Side-chain swaps in a minibinder against a Burkholderia TPR repeat-containing protein

The target was a TPR repeat-containing protein from Burkholderia, represented by this sequence: MKLDPANRLALEATGIAAIRRNRPDAAVGIFEGMNRAYPDDAHVIANLAVAYRRTGRIDDAMQLYRRVKTLNPPLAQWLYDEELEGVATP

The starting design was a 78-residue minibinder: MKNLTDEEFIELASEVVSKSIKRLEKKYGINDDSSFEEENEVAAEAVEEFIEEYASDEGFDELAEIVIEVLDELEEEQ

Here is the predicted structure of the unmutated complex.
Amino acid sequence: MKLDPANRLALEATGIAAIRRNRPDAAVGIFEGMNRAYPDDAHVIANLAVAYRRTGRIDDAMQLYRRVKTLNPPLAQWLYDEELEGVATP
Amino acid sequence: MKNLTDEEFIELASEVVSKSIKRLEKKYGINDDSSFEEENEVAAEAVEEFIEEYASDEGFDELAEIVIEVLDELEEEQ
């Protein structure tokens, strides 16, 4: 199956819904797959970082934060402020 | 009642969810200046609308499993 824009939106939206349903483990599965398919998509990377944080994988989330910082600095700032600041300090 | 393959189910979800996103973006005034968080809220609402049409929380689990499988298949093509 080839991904087109509508497929991509639905797959990404499903991952976002998983986070909101408090299913961060499902979100990790979805966004890891999305990240492999779209390795430089800052929104995918940011959502995966949220999922990693929500599953307790803080070092993995910080690694992704650094990638988002390169790709979309304003989004990285949001990610750090909203999800990582309190859990990432030493 | 539809007897869909996994690929056909994802095509249906894609059509329904993308249309819902566009409708909800117009409803809430979402545009290129909107935040990441606002866009994500619309996306999640669109999926919840799709799931409500197809029944309970078990409908979401089915969608999520199929999504993961499709993404794994794409990886194998690389």

None of the binders was made or assayed, so all structures and binding effects described here are predictions.

Trial 1 introduced S14N, N40Y and L63S into the binder and scored far below its parent, the starting design. Binder residues S14 and N40 had formed hydrogen bonds to target N7 and N47, respectively, while L63 had rested against target T14. The variant could not be placed reliably on the target. Crowding at the two enlarged positions or loss of the leucine's nonpolar surface may have been responsible.

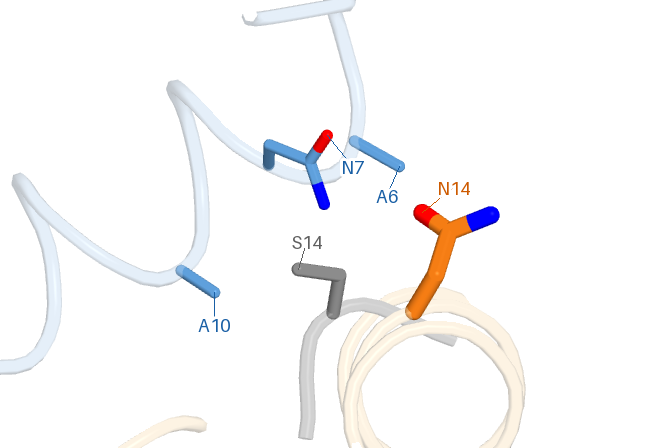
S14N overlaid on the parent's pose near target A6, N7 and A10, with the old side chain gray, the new one orange and target residues blue. Here and below, any dashes link polar atoms that lie close in one sampled model; some don't hold up in repeat predictions, and the text doesn't count them.

In trial 2, E11Q, V17F, E37H and D61Q were predicted to diminish binding sharply. No dependable binding arrangement emerged. Binder V17 had touched target A10, where a phenyl ring may have been too bulky, and neutralizing D61 removed the charge behind a salt bridge to target R23.

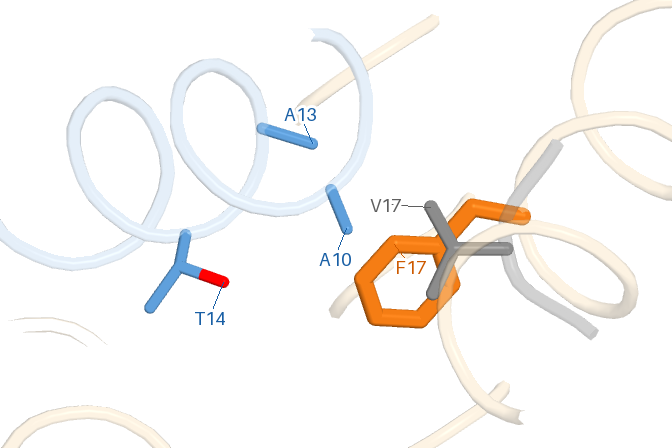
V17F beside target A10, A13 and T14.

Trial 3 combined D57T, F60M and V67L and came out far behind in the prediction. The binder's F60 ring had covered target T14, A17, A18 and R21, and V67 had nestled against target L11, T14 and I30. Both replacements were hydrophobic, which suggested that shape mattered, although the new complex was too uncertain to confirm this.

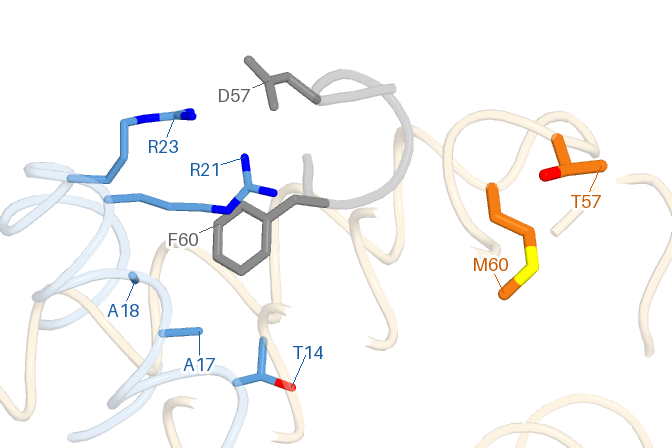
F60M and D57T on the parent's pose, with target T14, A17, A18, R21 and R23.

With F36R, N40D, A44T and E48L, trial 4 scored far below the parent. Binder F36 had occupied a largely nonpolar patch formed by target H43, A46, N47, L75 and W78, and E48 had paired with target R21. Putting a charge in that patch and removing the salt bridge were both plausible costs, but the variant's placement was unresolved.

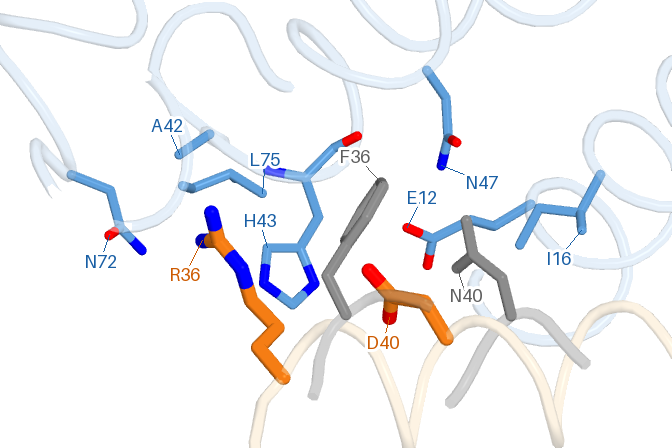
F36R and N40D on the parent's pose, near target I16, H43, N47 and L75.

The swaps of trial 5, E11L, V17E, A44G and L74P, were predicted to diminish binding greatly. Binder V17, A44 and L74 had touched target A10, R20 and L3, respectively, and no trustworthy contacts could be assigned to their replacements. Glutamate brought charge to a nonpolar contact, while glycine and proline may have destabilized the binder's second and third helices.

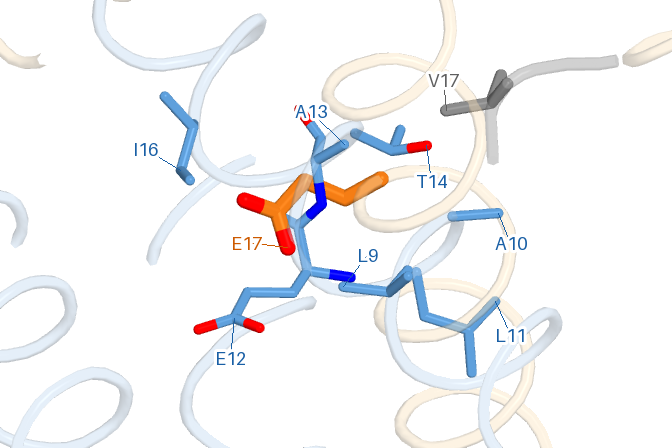
V17E on the parent's pose, near target L9, A10, E12 and A13.

Trial 6, comprising F60S, L74F and Q78Y, fell far behind in the prediction. The model found no convincing fit to the target. Serine was probably too small and polar to replace the ring lying over target A17 and A18, although added bulk beside target L3 could also have contributed.

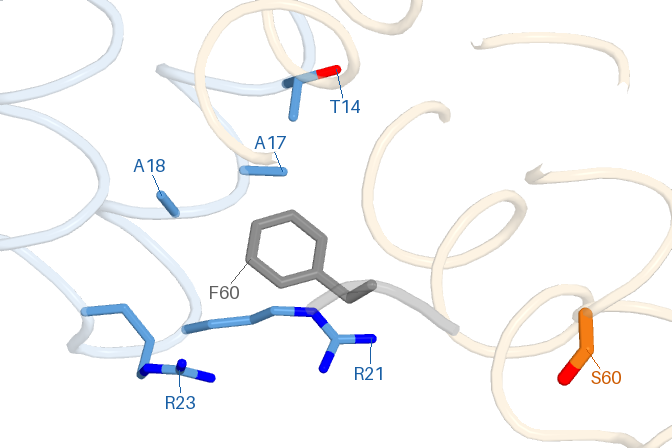
F60S on the parent's pose, with target T14, A17, A18, R21 and R23.

E7I, F36Q and N40M together scored far below the parent in trial 7. Binder E7 had lain against target M1, but the more suggestive changes were in the second helix. Glutamine offered a polar amide to target L75 and W78, and methionine was ill suited to reproduce the hydrogen bond to target N47. Without a reliable complex, these explanations remained tentative.

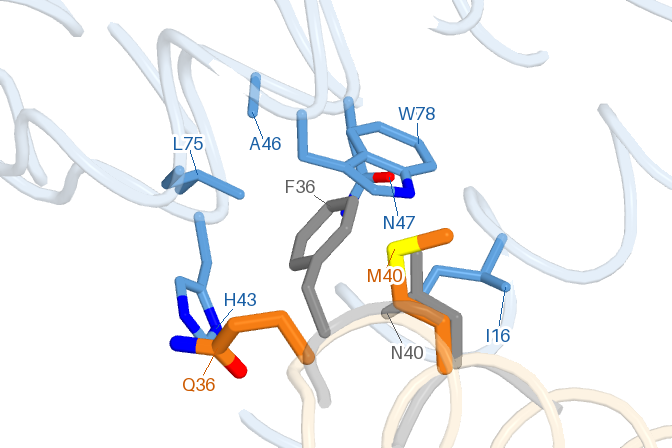
F36Q and N40M on the parent's pose, near target I16, H43, N47, L75 and W78.

Trial 8 made the swaps E37N, E48D and L74I and scored about level with the parent. Whereas binder E37 had only grazed target R20 and W78, asparagine formed hydrogen bonds to the arginine and leaned on the tryptophan. Binder D48 preserved the salt bridge to target R21, I74 still met target L3, and A44 gained contact with target A17. The added contacts brought no clear advantage, and the starting design remained the parent.

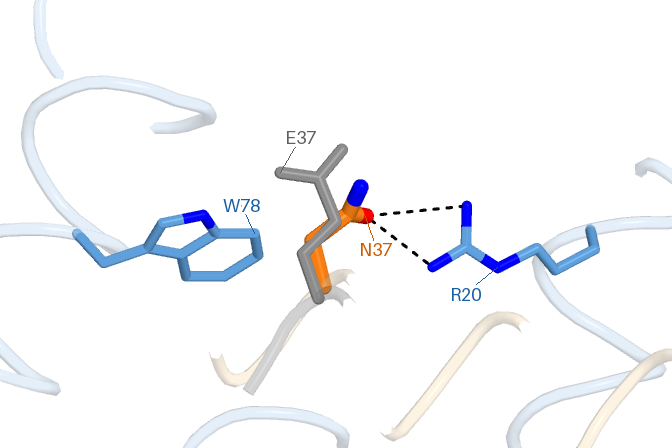
E37N with target R20 and W78.

In trial 9, F36M, E41D and E48N came out far behind in the prediction. The original side chains had engaged the target's W78 patch, R20 and R21, respectively. All three became smaller and one lost its charge, but the variant's position was too uncertain for contacts to explain the result.

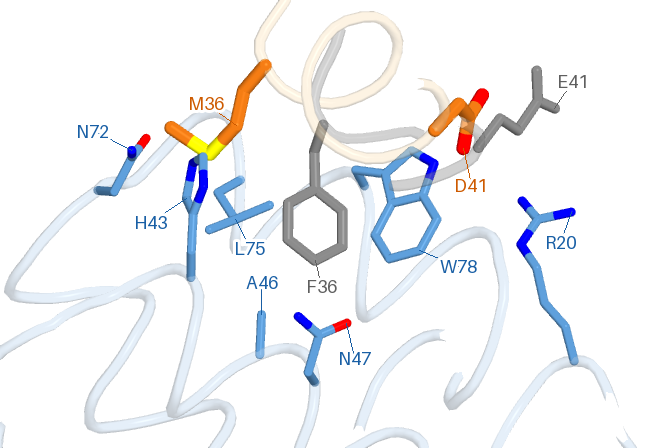
F36M and E41D on the parent's pose, near target R20, H43, L75 and W78.

Trial 10 introduced F60I, D61E and Q78F, which were predicted to diminish binding markedly. Binder I60 reached target A17 and A18 but lost the ring's contacts with target T14 and R21, and binder S18 parted from target A6. Binder E61 kept the salt bridge to target R23, while position 78 still made no lasting contact. Reduced coverage at position 60 seemed the likeliest cause, consistent with the methionine and serine variants.

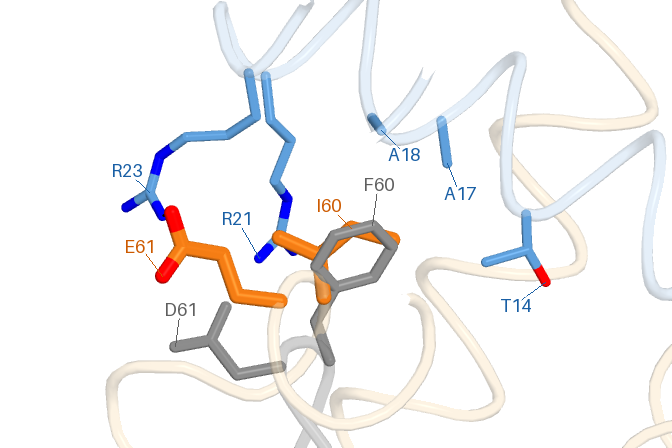
F60I and D61E with target T14, A17, A18, R21 and R23.

Trial 11, carrying E41D, A43K and D72Y, scored above the parent. Binder A43 had touched only target A13, whereas lysine extended across target E12, A13 and I16 and formed a salt bridge with the glutamate. Binder D41 turned a simple contact with target R20 into another salt bridge. These gains apparently outweighed the loss of the pairing between binder D72 and target R36, for which tyrosine supplied no steady substitute. The variant became the parent.

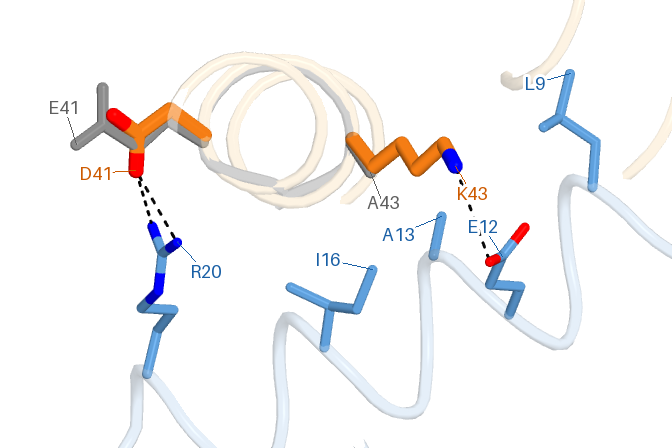
A43K and E41D with target E12, A13, I16 and R20.

In trial 12, E37N, E48D and I51V were predicted to boost binding, and all three were carried forward. Binder N37 replaced a marginal contact with a hydrogen bond and packing against target W78. Binder D48 stayed paired with target R21, which V51, like the isoleucine before it, merely brushed. Binder A44 gained target A17, while F36 and N40 lost their contacts with target N47. Because E37N and E48D had also appeared in the level result of trial 8, any benefit from them seemed to depend on the surrounding sequence.

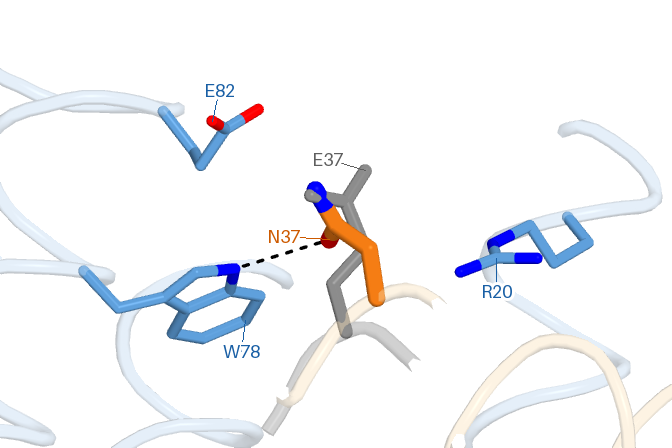
E37N with target R20, W78 and E82.

F36M, D48N and E75A left predicted binding essentially unchanged in trial 13 and were not retained. Binder M36 kept target H43 and W78 but lost target L75. The salt bridge to target R21 became a hydrogen bond, and that to target R36 gave way to packing alone. Methionine at 36 and asparagine at 48 were thus tolerated alongside D41 here, although the same trio had fared poorly in trial 9, again suggesting a dependence on context.

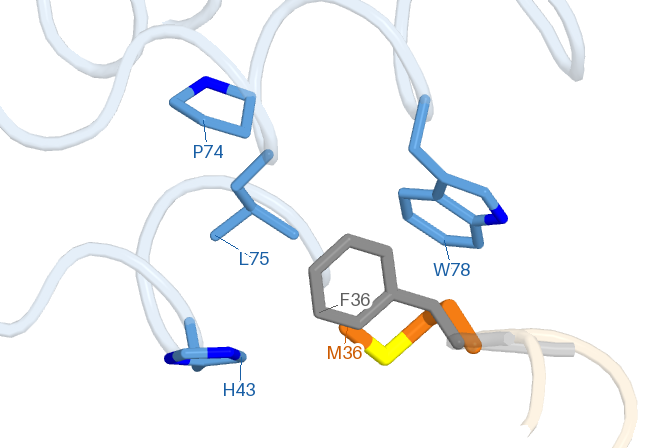
F36M with target H43, P74, L75 and W78.

Trial 14 combined E25H, S56G, L74I and E75Q and came out ahead in the prediction, becoming the new parent. Binder Q75 exchanged a salt bridge with target R36 for a hydrogen bond, and I74 remained against target L3. Target M1 lost its contacts with binder positions 70 and 74 and gained one with binder E11. Positions 25 and 56 had no persistent target contact before or after, and the contacts offered no clear explanation for the gain.

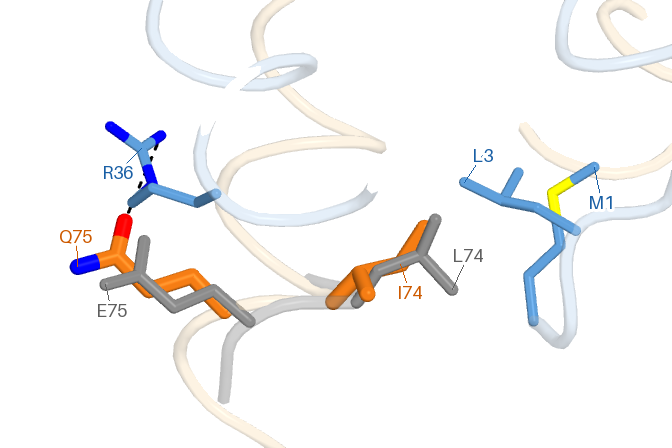
L74I and E75Q with target M1, L3 and R36.

With N31D, N37K and D48N, trial 15 scored below the parent. Binder K37 lost the hydrogen bond to target W78 and brought a positive charge near target R20, which also lost contact with binder A44. Binder N48 made a hydrogen bond to target R21 in place of the salt bridge, and position 31 remained unengaged. Since D48N had been tolerated in trial 13, the lysine was the likelier liability.

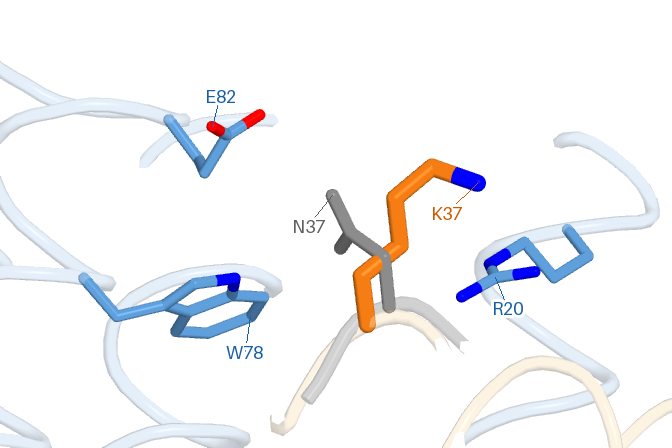
N37K with target R20, W78 and E82.

The swaps I10V, N37A and Q75A in trial 16 were predicted to diminish binding. Binder V10 still touched target M1, but the alanines gave up the hydrogen bonds to target W78 and R36 and scarcely reached those residues. Contacts of binder E11 with target M1 and of binder V67 with target T14 also disappeared. The missing hydrogen bonds plausibly contributed, although neither loss was tested alone.

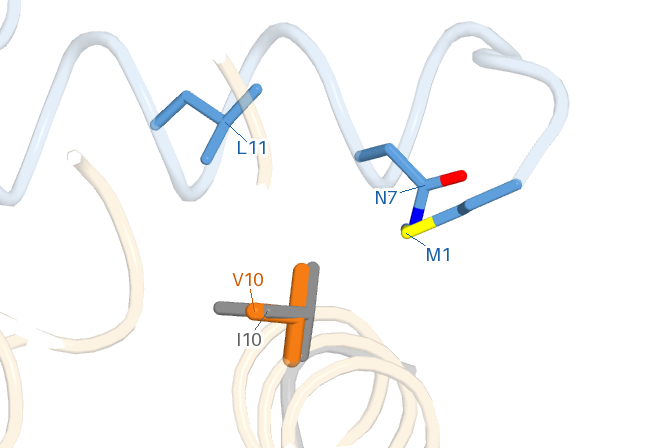
I10V with target M1, N7 and L11.

The best design overall was that of trial 14, which scored far above the start. It carried E25H, E37N, D41 in place of E41, A43K, E48D, I51V, S56G, D72Y, L74I and E75Q, giving this sequence: MKNLTDEEFIELASEVVSKSIKRLHKKYGINDDSSFNEENDVKAEAVDEFVEEYAGDEGFDELAEIVIEVLYEIQEEQ

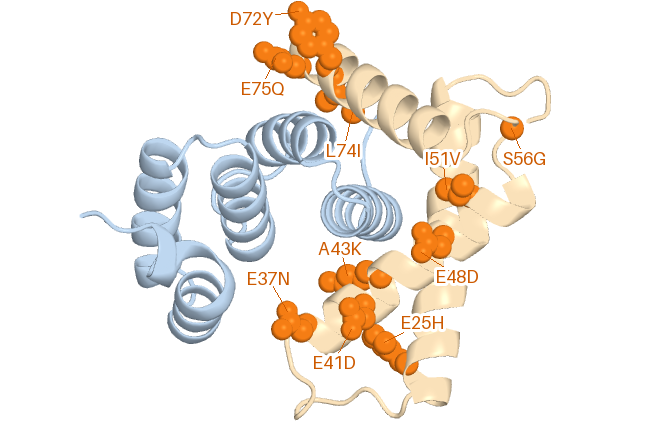
The final complex, with the target pale blue, the binder pale orange and side chains that differ from the start shown as orange spheres.

Taken together, the predictions favored a nonpolar core that closely matched the target's helices. The binder's third helix supplied a broad aromatic ring, F60, over target T14, A17, A18 and R21, and the aliphatic V67, I68 and L71 around target I30. Compact binder residues V17, A44 and V47 covered the target's alanines A10, A13 and A17. The patch around target W78 suited a large hydrophobic residue at binder position 36, with phenylalanine more dependable than methionine.

Around this core, the predictions favored complementary charges: binder K43 opposite target E12, and binder aspartates at 41, 48 and 61 opposite target R20, R21 and R23. Neutral polar side chains, S14, N37 and Q75 on the binder, supplied hydrogen bonds to target N7, W78 and R36. Because swaps were always made in groups, these individual preferences remained inferences. With that caveat, the predictions argued against replacing the binder's ring at 60, placing polar or charged residues at 36, adding bulk or charge at 17, using lysine or alanine at 37, and introducing glycine or proline into the contacting helices.